The starting design was an 89-residue minibinder set against a glutaredoxin domain-containing protein from Bacillales.

Target sequence: MEIIVYSTKHCIYCKKQKQFLLGKGMAFEERDIHENEEFFQEFKELGGYGTPFTIIKENGNIVSKILGFNQKKLEDELTK

Starting binder sequence: GPGSGKGQLIDDDGNEYQIEREDGRARVIKLIKKTGEIREISPEEAIKVAERMLEVLRKHFSEEEEDVREIIEYVEKALEELKKQYAAQ

This is the structural model for those sequences.
Amino acid sequence: MEIIVYSTKHCIYCKKQKQFLLGKGMAFEERDIHENEEFFQEFKELGGYGTPFTIIKENGNIVSKILGFNQKKLEDELTK
Amino acid sequence: GPGSGKGQLIDDDGNEYQIEREDGRARVIKLIKKTGEIREISPEEAIKVAERMLEVLRKHFSEEEEDVREIIEYVEKALEELKKQYAAQ
């Protein structure tokens, strides 16, 4: 399982989600869309329209796209 | 609803938006990436933002998912309210 979170520096819910994931002991990669143009392009190509935007991959395949900080959906994916 | 505290919207230029709905009225607060300025945008501009967001949501996400449906419905209600506000100008 690979967790990628697209974020911005001023995103309060990105900070809340980070705290939630850290509290669960889950590793994730944070991709700031304002600090890296390639991350912004990836975000747009994946259908990103807001932050946080979370991509969950299994064996290199996207199995979930999570819009905003959705704690229930994150918990459901993390317990599969 | 899903827009009530779960994240923020990002346009193609990287500007950040918060949709607020209260008492049957909607407004949109914009953070301008280039300057850091925060301002309420006009209903006309807000309508364009909401319409683009619906287009992106429908293109890339399945409405079979409850959270996606809730976001789309919230934005659709905001759009309806913004159109009424614009028509009253």

Every structure and every effect on binding described here was predicted by computer, not measured.

The binder's opening loop and first strand lay along the target, where its K6, Q8 and I10 made backbone-to-backbone hydrogen bonds with target F69, T51 and Y49, respectively. The second strand met target H34. From the helices, binder M53 and L57 leaned on target Y49, I71 touched target L67, and D67 formed a salt bridge with target K73.

The first candidate carried the binder replacement E16Q, removing the charge from a second-strand glutamate that rested against target T8 and H34. It ranked about the same as the start and was not kept. The glutamine hydrogen-bonded to target T8 and the backbone of H10, and binder K33 gained a salt bridge to target E37. Such polar bonds may only repay the cost of displacing water.

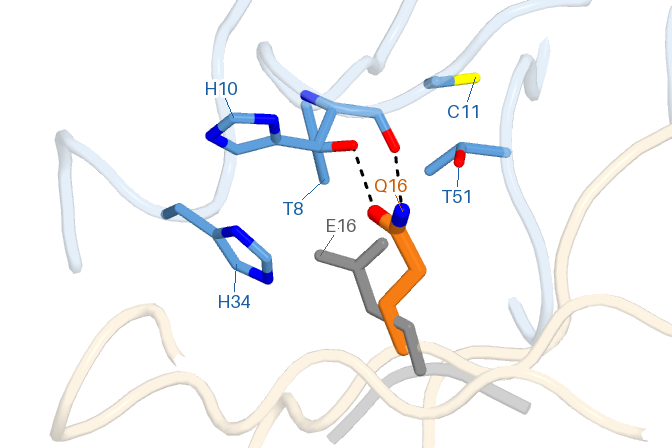
E16Q near target T8, H10 and H34, with the old side chain in gray, the new one in orange and target residues in blue. Dashes in these pictures mark polar contacts in a single prediction; a bond that most other predictions lack is treated as absent in the text.

I10W put tryptophan in the first strand, where isoleucine nestled among target I33, F43, Y49, G50 and T51. This candidate ranked worse. The ring reached target F40, but the backbone-to-backbone bonds to target Y49, T51 and F69 were all lost. The extra bulk probably pushed the binder's main chain out of position.

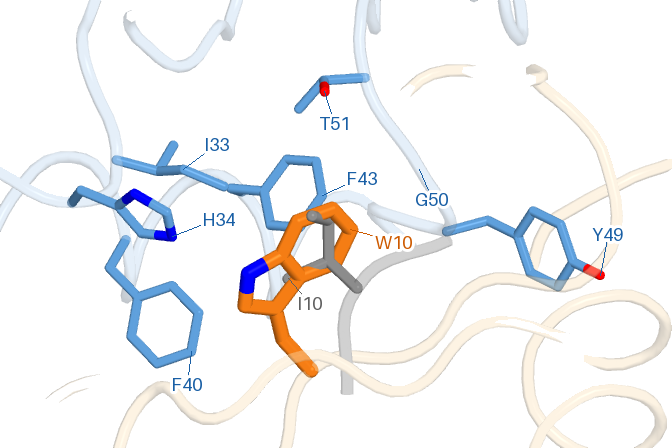
I10W among target I33, F40, F43 and Y49.

Next came G14I, at a second-strand glycine whose backbone hydrogen-bonded to target H34. It was predicted to bind far worse. No reliable bound arrangement emerged, so there were no new contacts to interpret. Glycine fits tight spaces and unusual backbone angles, and either could have mattered here.

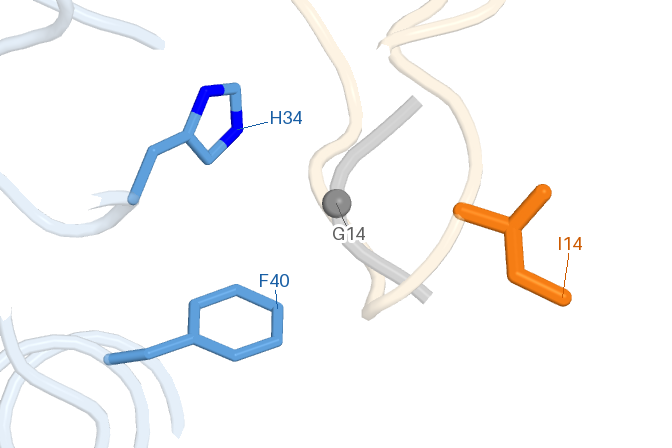
G14I laid onto the earlier design's pose, beside target H34 and F40.

In the first helix, V56K swapped a valine that only grazed target Y49 for lysine. The candidate ranked higher and became the best design so far. The lysine made no lasting contact with the target, so contacts did not explain the gain. One possibility is that lysine suited this helix better than valine, whose branching is awkward in helices.

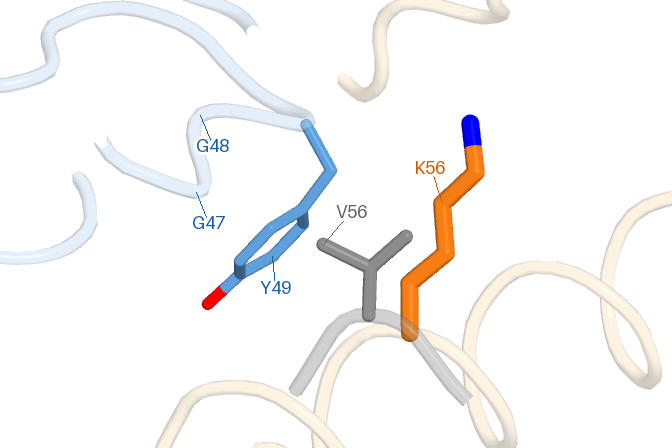
V56K near target G47, G48 and Y49.

With K56 carried forward, E16Q was tried again, this time on a glutamate that hydrogen-bonded to target T8 and H34. The ranking hardly moved, and E16 stayed. Glutamine again bonded to target T8 and the H10 backbone. Elsewhere, new links to target K44 and E37 may have been offset by binder Q8 losing its side-chain bonds and M53 leaving target Y49.

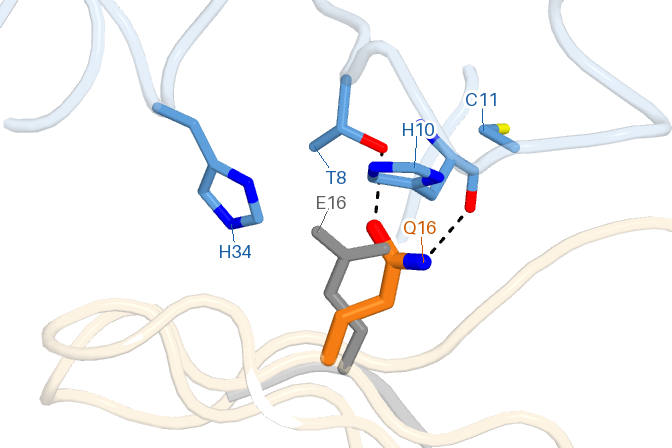
E16Q with target T8, H10, C11 and H34.

L9S replaced a first-strand leucine, which just brushed target Y49 and G50, with a small polar residue. Predicted binding was essentially unchanged, and the replacement was set aside. Serine sat against target Y49, while binder F61 lost touch with that ring. The leucine's greasy bulk apparently contributed little.

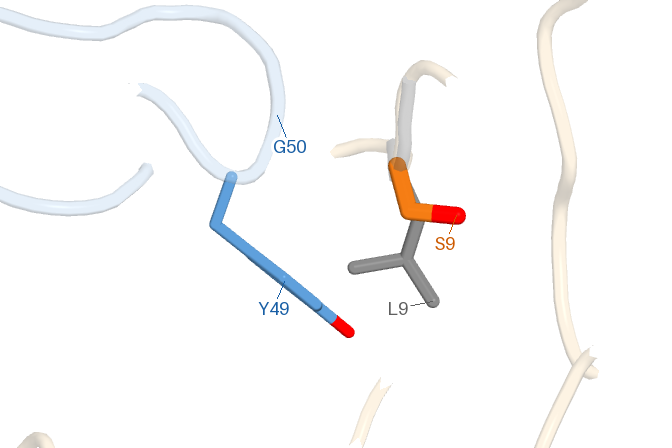
L9S beside target Y49 and G50.

Further along that strand, D11L exchanged an aspartate with only a glancing contact to target F40 for leucine. It ranked far lower. Leucine engaged F40 no more closely, and binder Q8 lost its side-chain contacts with target T8, C11 and T51. The aspartate may have supported the turn between the binder's strands, a common job for that side chain.

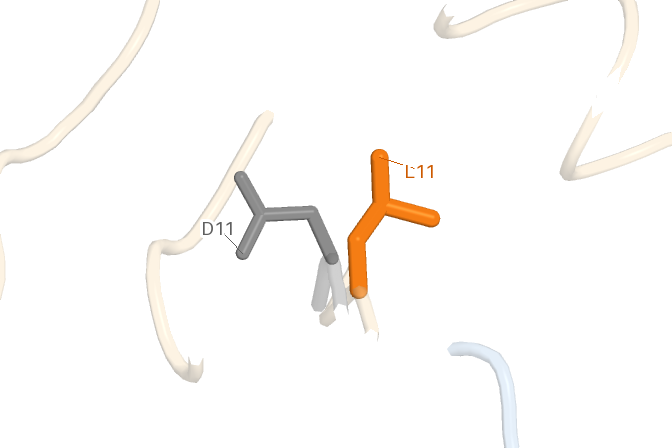
D11L on the binder, with no target residue close enough to be drawn.

K6P introduced proline into the opening loop, where lysine lay against target Y13 and shared a backbone hydrogen bond with target F69. The candidate ranked about level with the best design so far and was not adopted. Proline's backbone bonded to target Y49, while binder G5 took over the bond to F69. The loop seemed flexible enough to compensate.

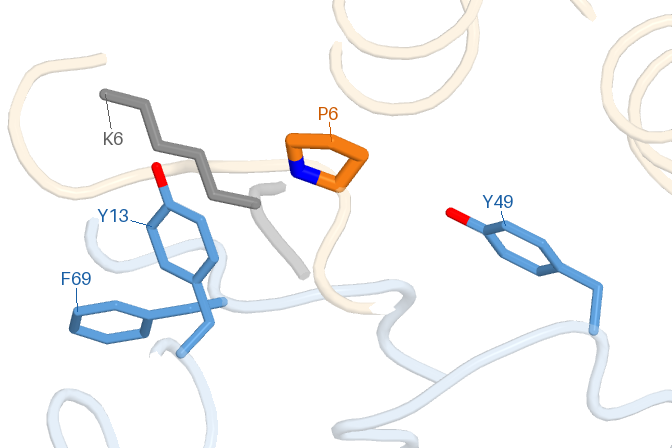
K6P with target Y13, Y49 and F69.

In the loop between the helices, F61Y added a hydroxyl to a ring that rested on target Y49 and L67. This design was predicted to bind better, and Y61 was carried forward alongside K56. Tyrosine kept both contacts and added a hydrogen bond to the backbone of target G47, while binder K56 and H60 settled against Y49. The hydroxyl likely anchored the ring without sacrificing its hydrophobic packing.

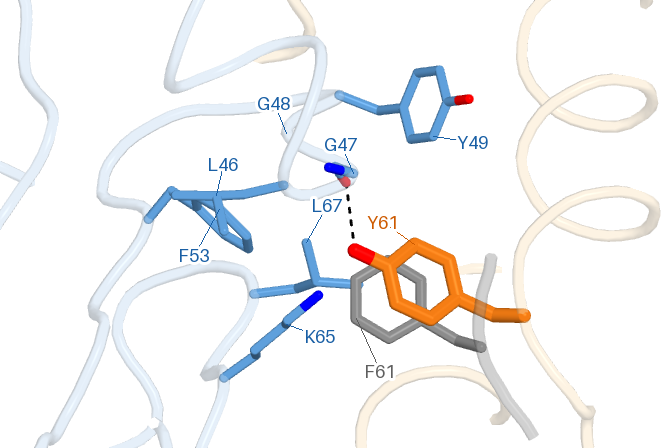
F61Y among target G47, Y49, F53 and L67.

G14A added just a methyl group to the glycine whose backbone bonded to target H34. It ranked far worse, and the binder could not be placed on the target with confidence. That alanine fared like isoleucine suggested that the trouble lay in having a side chain at all.

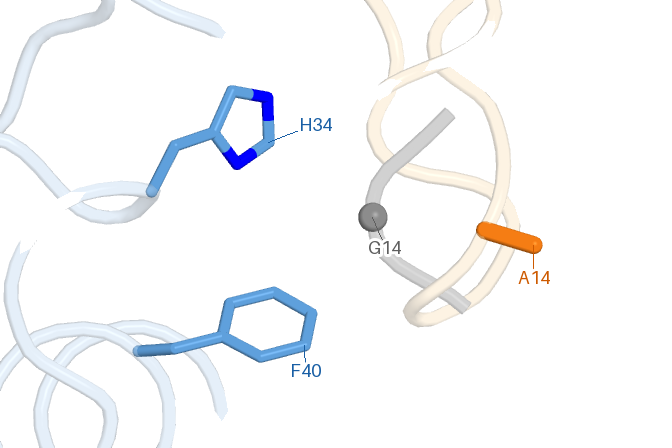
G14A superimposed on the earlier design's pose, with target H34 and F40.

Another glycine changed in G7Q, at a loop position that lightly touched target Y13, T51 and P52. There was no real change in rank, so G7 remained. Glutamine also skimmed target Y49, L67 and G68 but gripped nothing, which suggested spare room with no good partner for the amide.

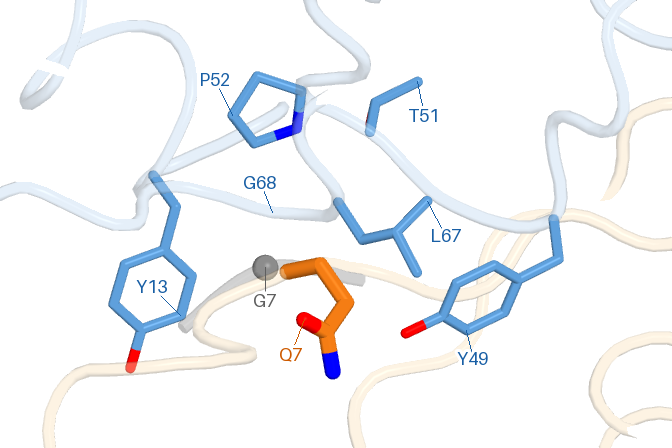
G7Q near target Y13, Y49, T51, P52, L67 and G68.

G14W placed the largest side chain where the binder's backbone met target H34. Predicted binding was far worse, again without a dependable bound structure. Small, branched and aromatic replacements had now all fared alike, consistent with a backbone shape or close approach that needed glycine.

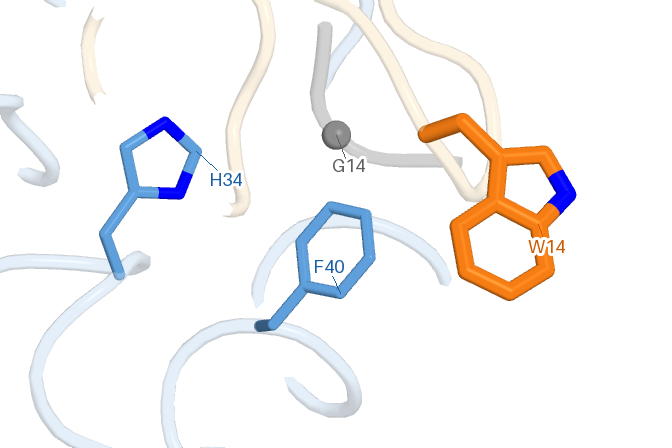
G14W overlaid on the earlier design's pose, next to target H34 and F40.

E16Q then returned on the V56K+F61Y design, where the glutamate still hydrogen-bonded to target T8 and H34. It ranked much the same and was left behind. Glutamine bonded to target T8 and the H10 backbone, while binder Q8 traded its side-chain bonds to target T8 and T51 for one to that same backbone. The polar network seemed to rearrange without net benefit.

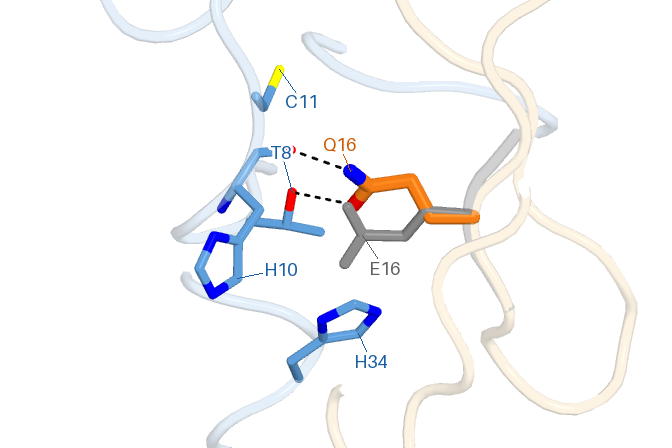
E16Q alongside target T8, H10, C11 and H34.

K56S shortened the helix lysine, which by now lay against target Y49. The candidate ranked lower. Serine had no steady hold on the target, and binder Q8 lost its side-chain hydrogen bonds, although binder D12 gained a salt bridge to target K44. Lysine's greater reach and stronger preference for helices could explain its edge over both serine and valine.

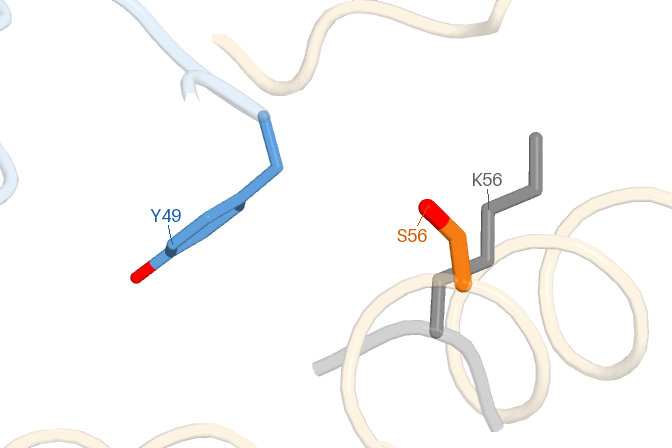
K56S beside target Y49.

D12R reversed a charge in the turn between the first two strands, where aspartate made faint contact with target F40 and K44. It was predicted to bind worse. Arginine touched the same pair just as faintly, and binder L57 came away from target Y49. A positive charge near the target's K44 was plausibly unfavorable even without close contact.

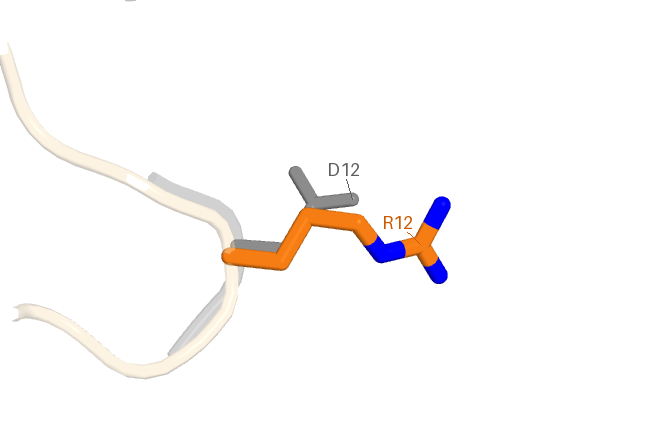
D12R on the binder, with no target residue near enough to show.

Next door, D11T put threonine in place of the aspartate that grazed target F40. This ranked below the best design so far. The F40 contact stayed marginal, and although binder L9 gained a contact with target Y49, binder H60 and Y61 lost theirs. As with leucine, the effects appeared at a distance, suggesting that aspartate helped hold the binder's shape.

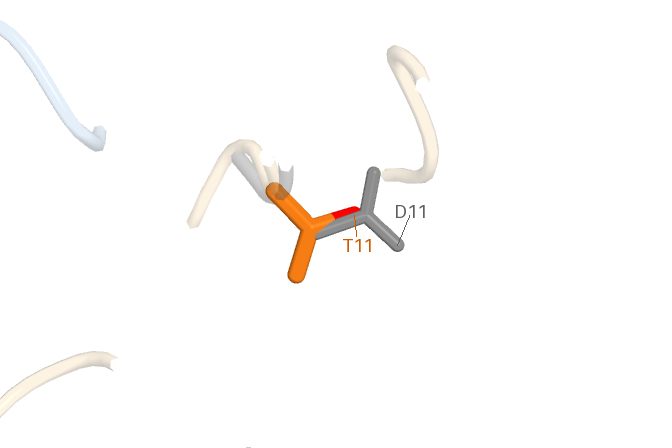
D11T on the binder, with no target residue within drawing range.

Y61S removed the ring that lay against target G47, Y49 and L67 and hydrogen-bonded to the G47 backbone. A lower ranking followed. Serine made no persistent target contact, presumably because its hydroxyl sat on too short a side chain to stand in for tyrosine's.

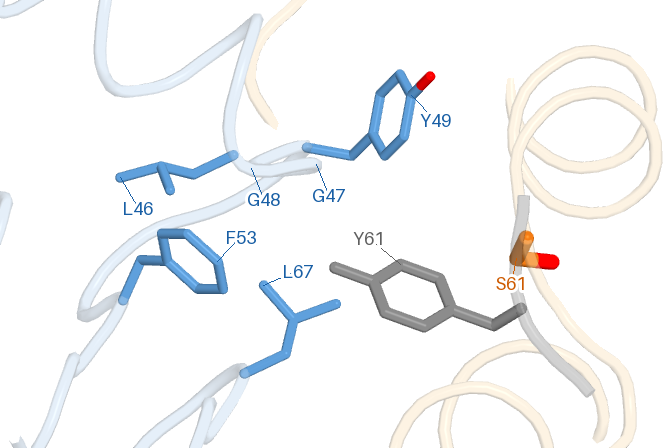
Y61S with target G47, Y49, F53 and L67.

Q8N trimmed one carbon from a loop glutamine that hydrogen-bonded to target T8 and T51, touched C11 and paired with the T51 backbone. The candidate ranked better and was kept. Of those contacts, asparagine retained only the backbone pairing, while binder D67 gained a hydrogen bond to the backbone of target L67 and packed against target N70. The shorter side chain may have let the binder sit more comfortably, but other contacts were lost too, so the cause remained unclear.

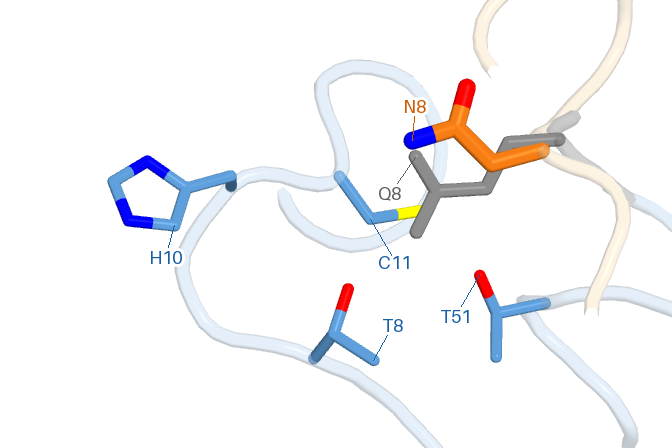
Q8N near target T8, H10, C11 and T51.

On that design, Y61L substituted leucine for the tyrosine that bonded to the target's G47 backbone and rested on its Y49 and L67. It was predicted to bind worse. Leucine found no stable contact, and binder D67 lost its packing against target N70 and K73. Hydrophobic character alone was apparently insufficient without the ring's reach and its hydroxyl.

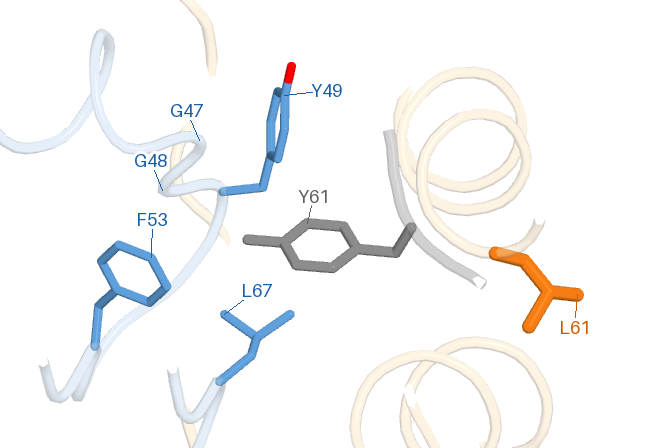
Y61L among target G47, Y49, F53 and L67.

The best design overall was V56K+F61Y+Q8N, which ranked far better than the start and had a confidently predicted interface.

Final binder sequence: GPGSGKGNLIDDDGNEYQIEREDGRARVIKLIKKTGEIREISPEEAIKVAERMLEKLRKHYSEEEEDVREIIEYVEKALEELKKQYAAQ

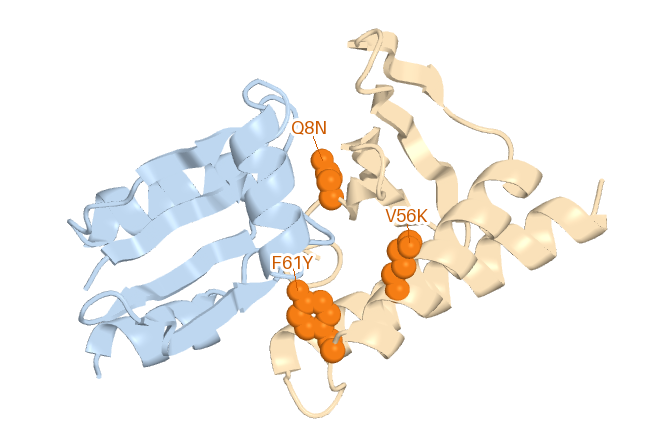
The whole final complex, with the target in pale blue, the binder in pale orange and the side chains that differ from the start as orange spheres.

Against this target, the predictions favored a binder held by main-chain hydrogen bonds, from its positions 6, 8, 10 and 14 to target F69, T51, Y49 and H34. Modest side chains suited the core of that arrangement: asparagine at 8, isoleucine at 10 against the hydrophobic target I33 and F43, and glycine at 14. They also favored surrounding target Y49 with binder M53, K56, H60 and Y61, with the tyrosine both covering target L67 and bonding to the G47 backbone. Aspartates were preferred at binder 11 and at 12, near target K44, while binder D67, which was never varied, paired with target K73.

The changes to avoid were a side chain at binder 14, tryptophan's bulk at 10, loss of the aspartate at 11, a positive charge at 12, serine at 56 and loss of the ring at 61. Binder positions 6, 7, 9 and 16 tolerated the replacements tried without improving. Contacts alone were an incomplete guide to predicted binding: D11 scarcely met the target yet was costly to replace, while position 8 ranked higher after giving up its side-chain hydrogen bonds.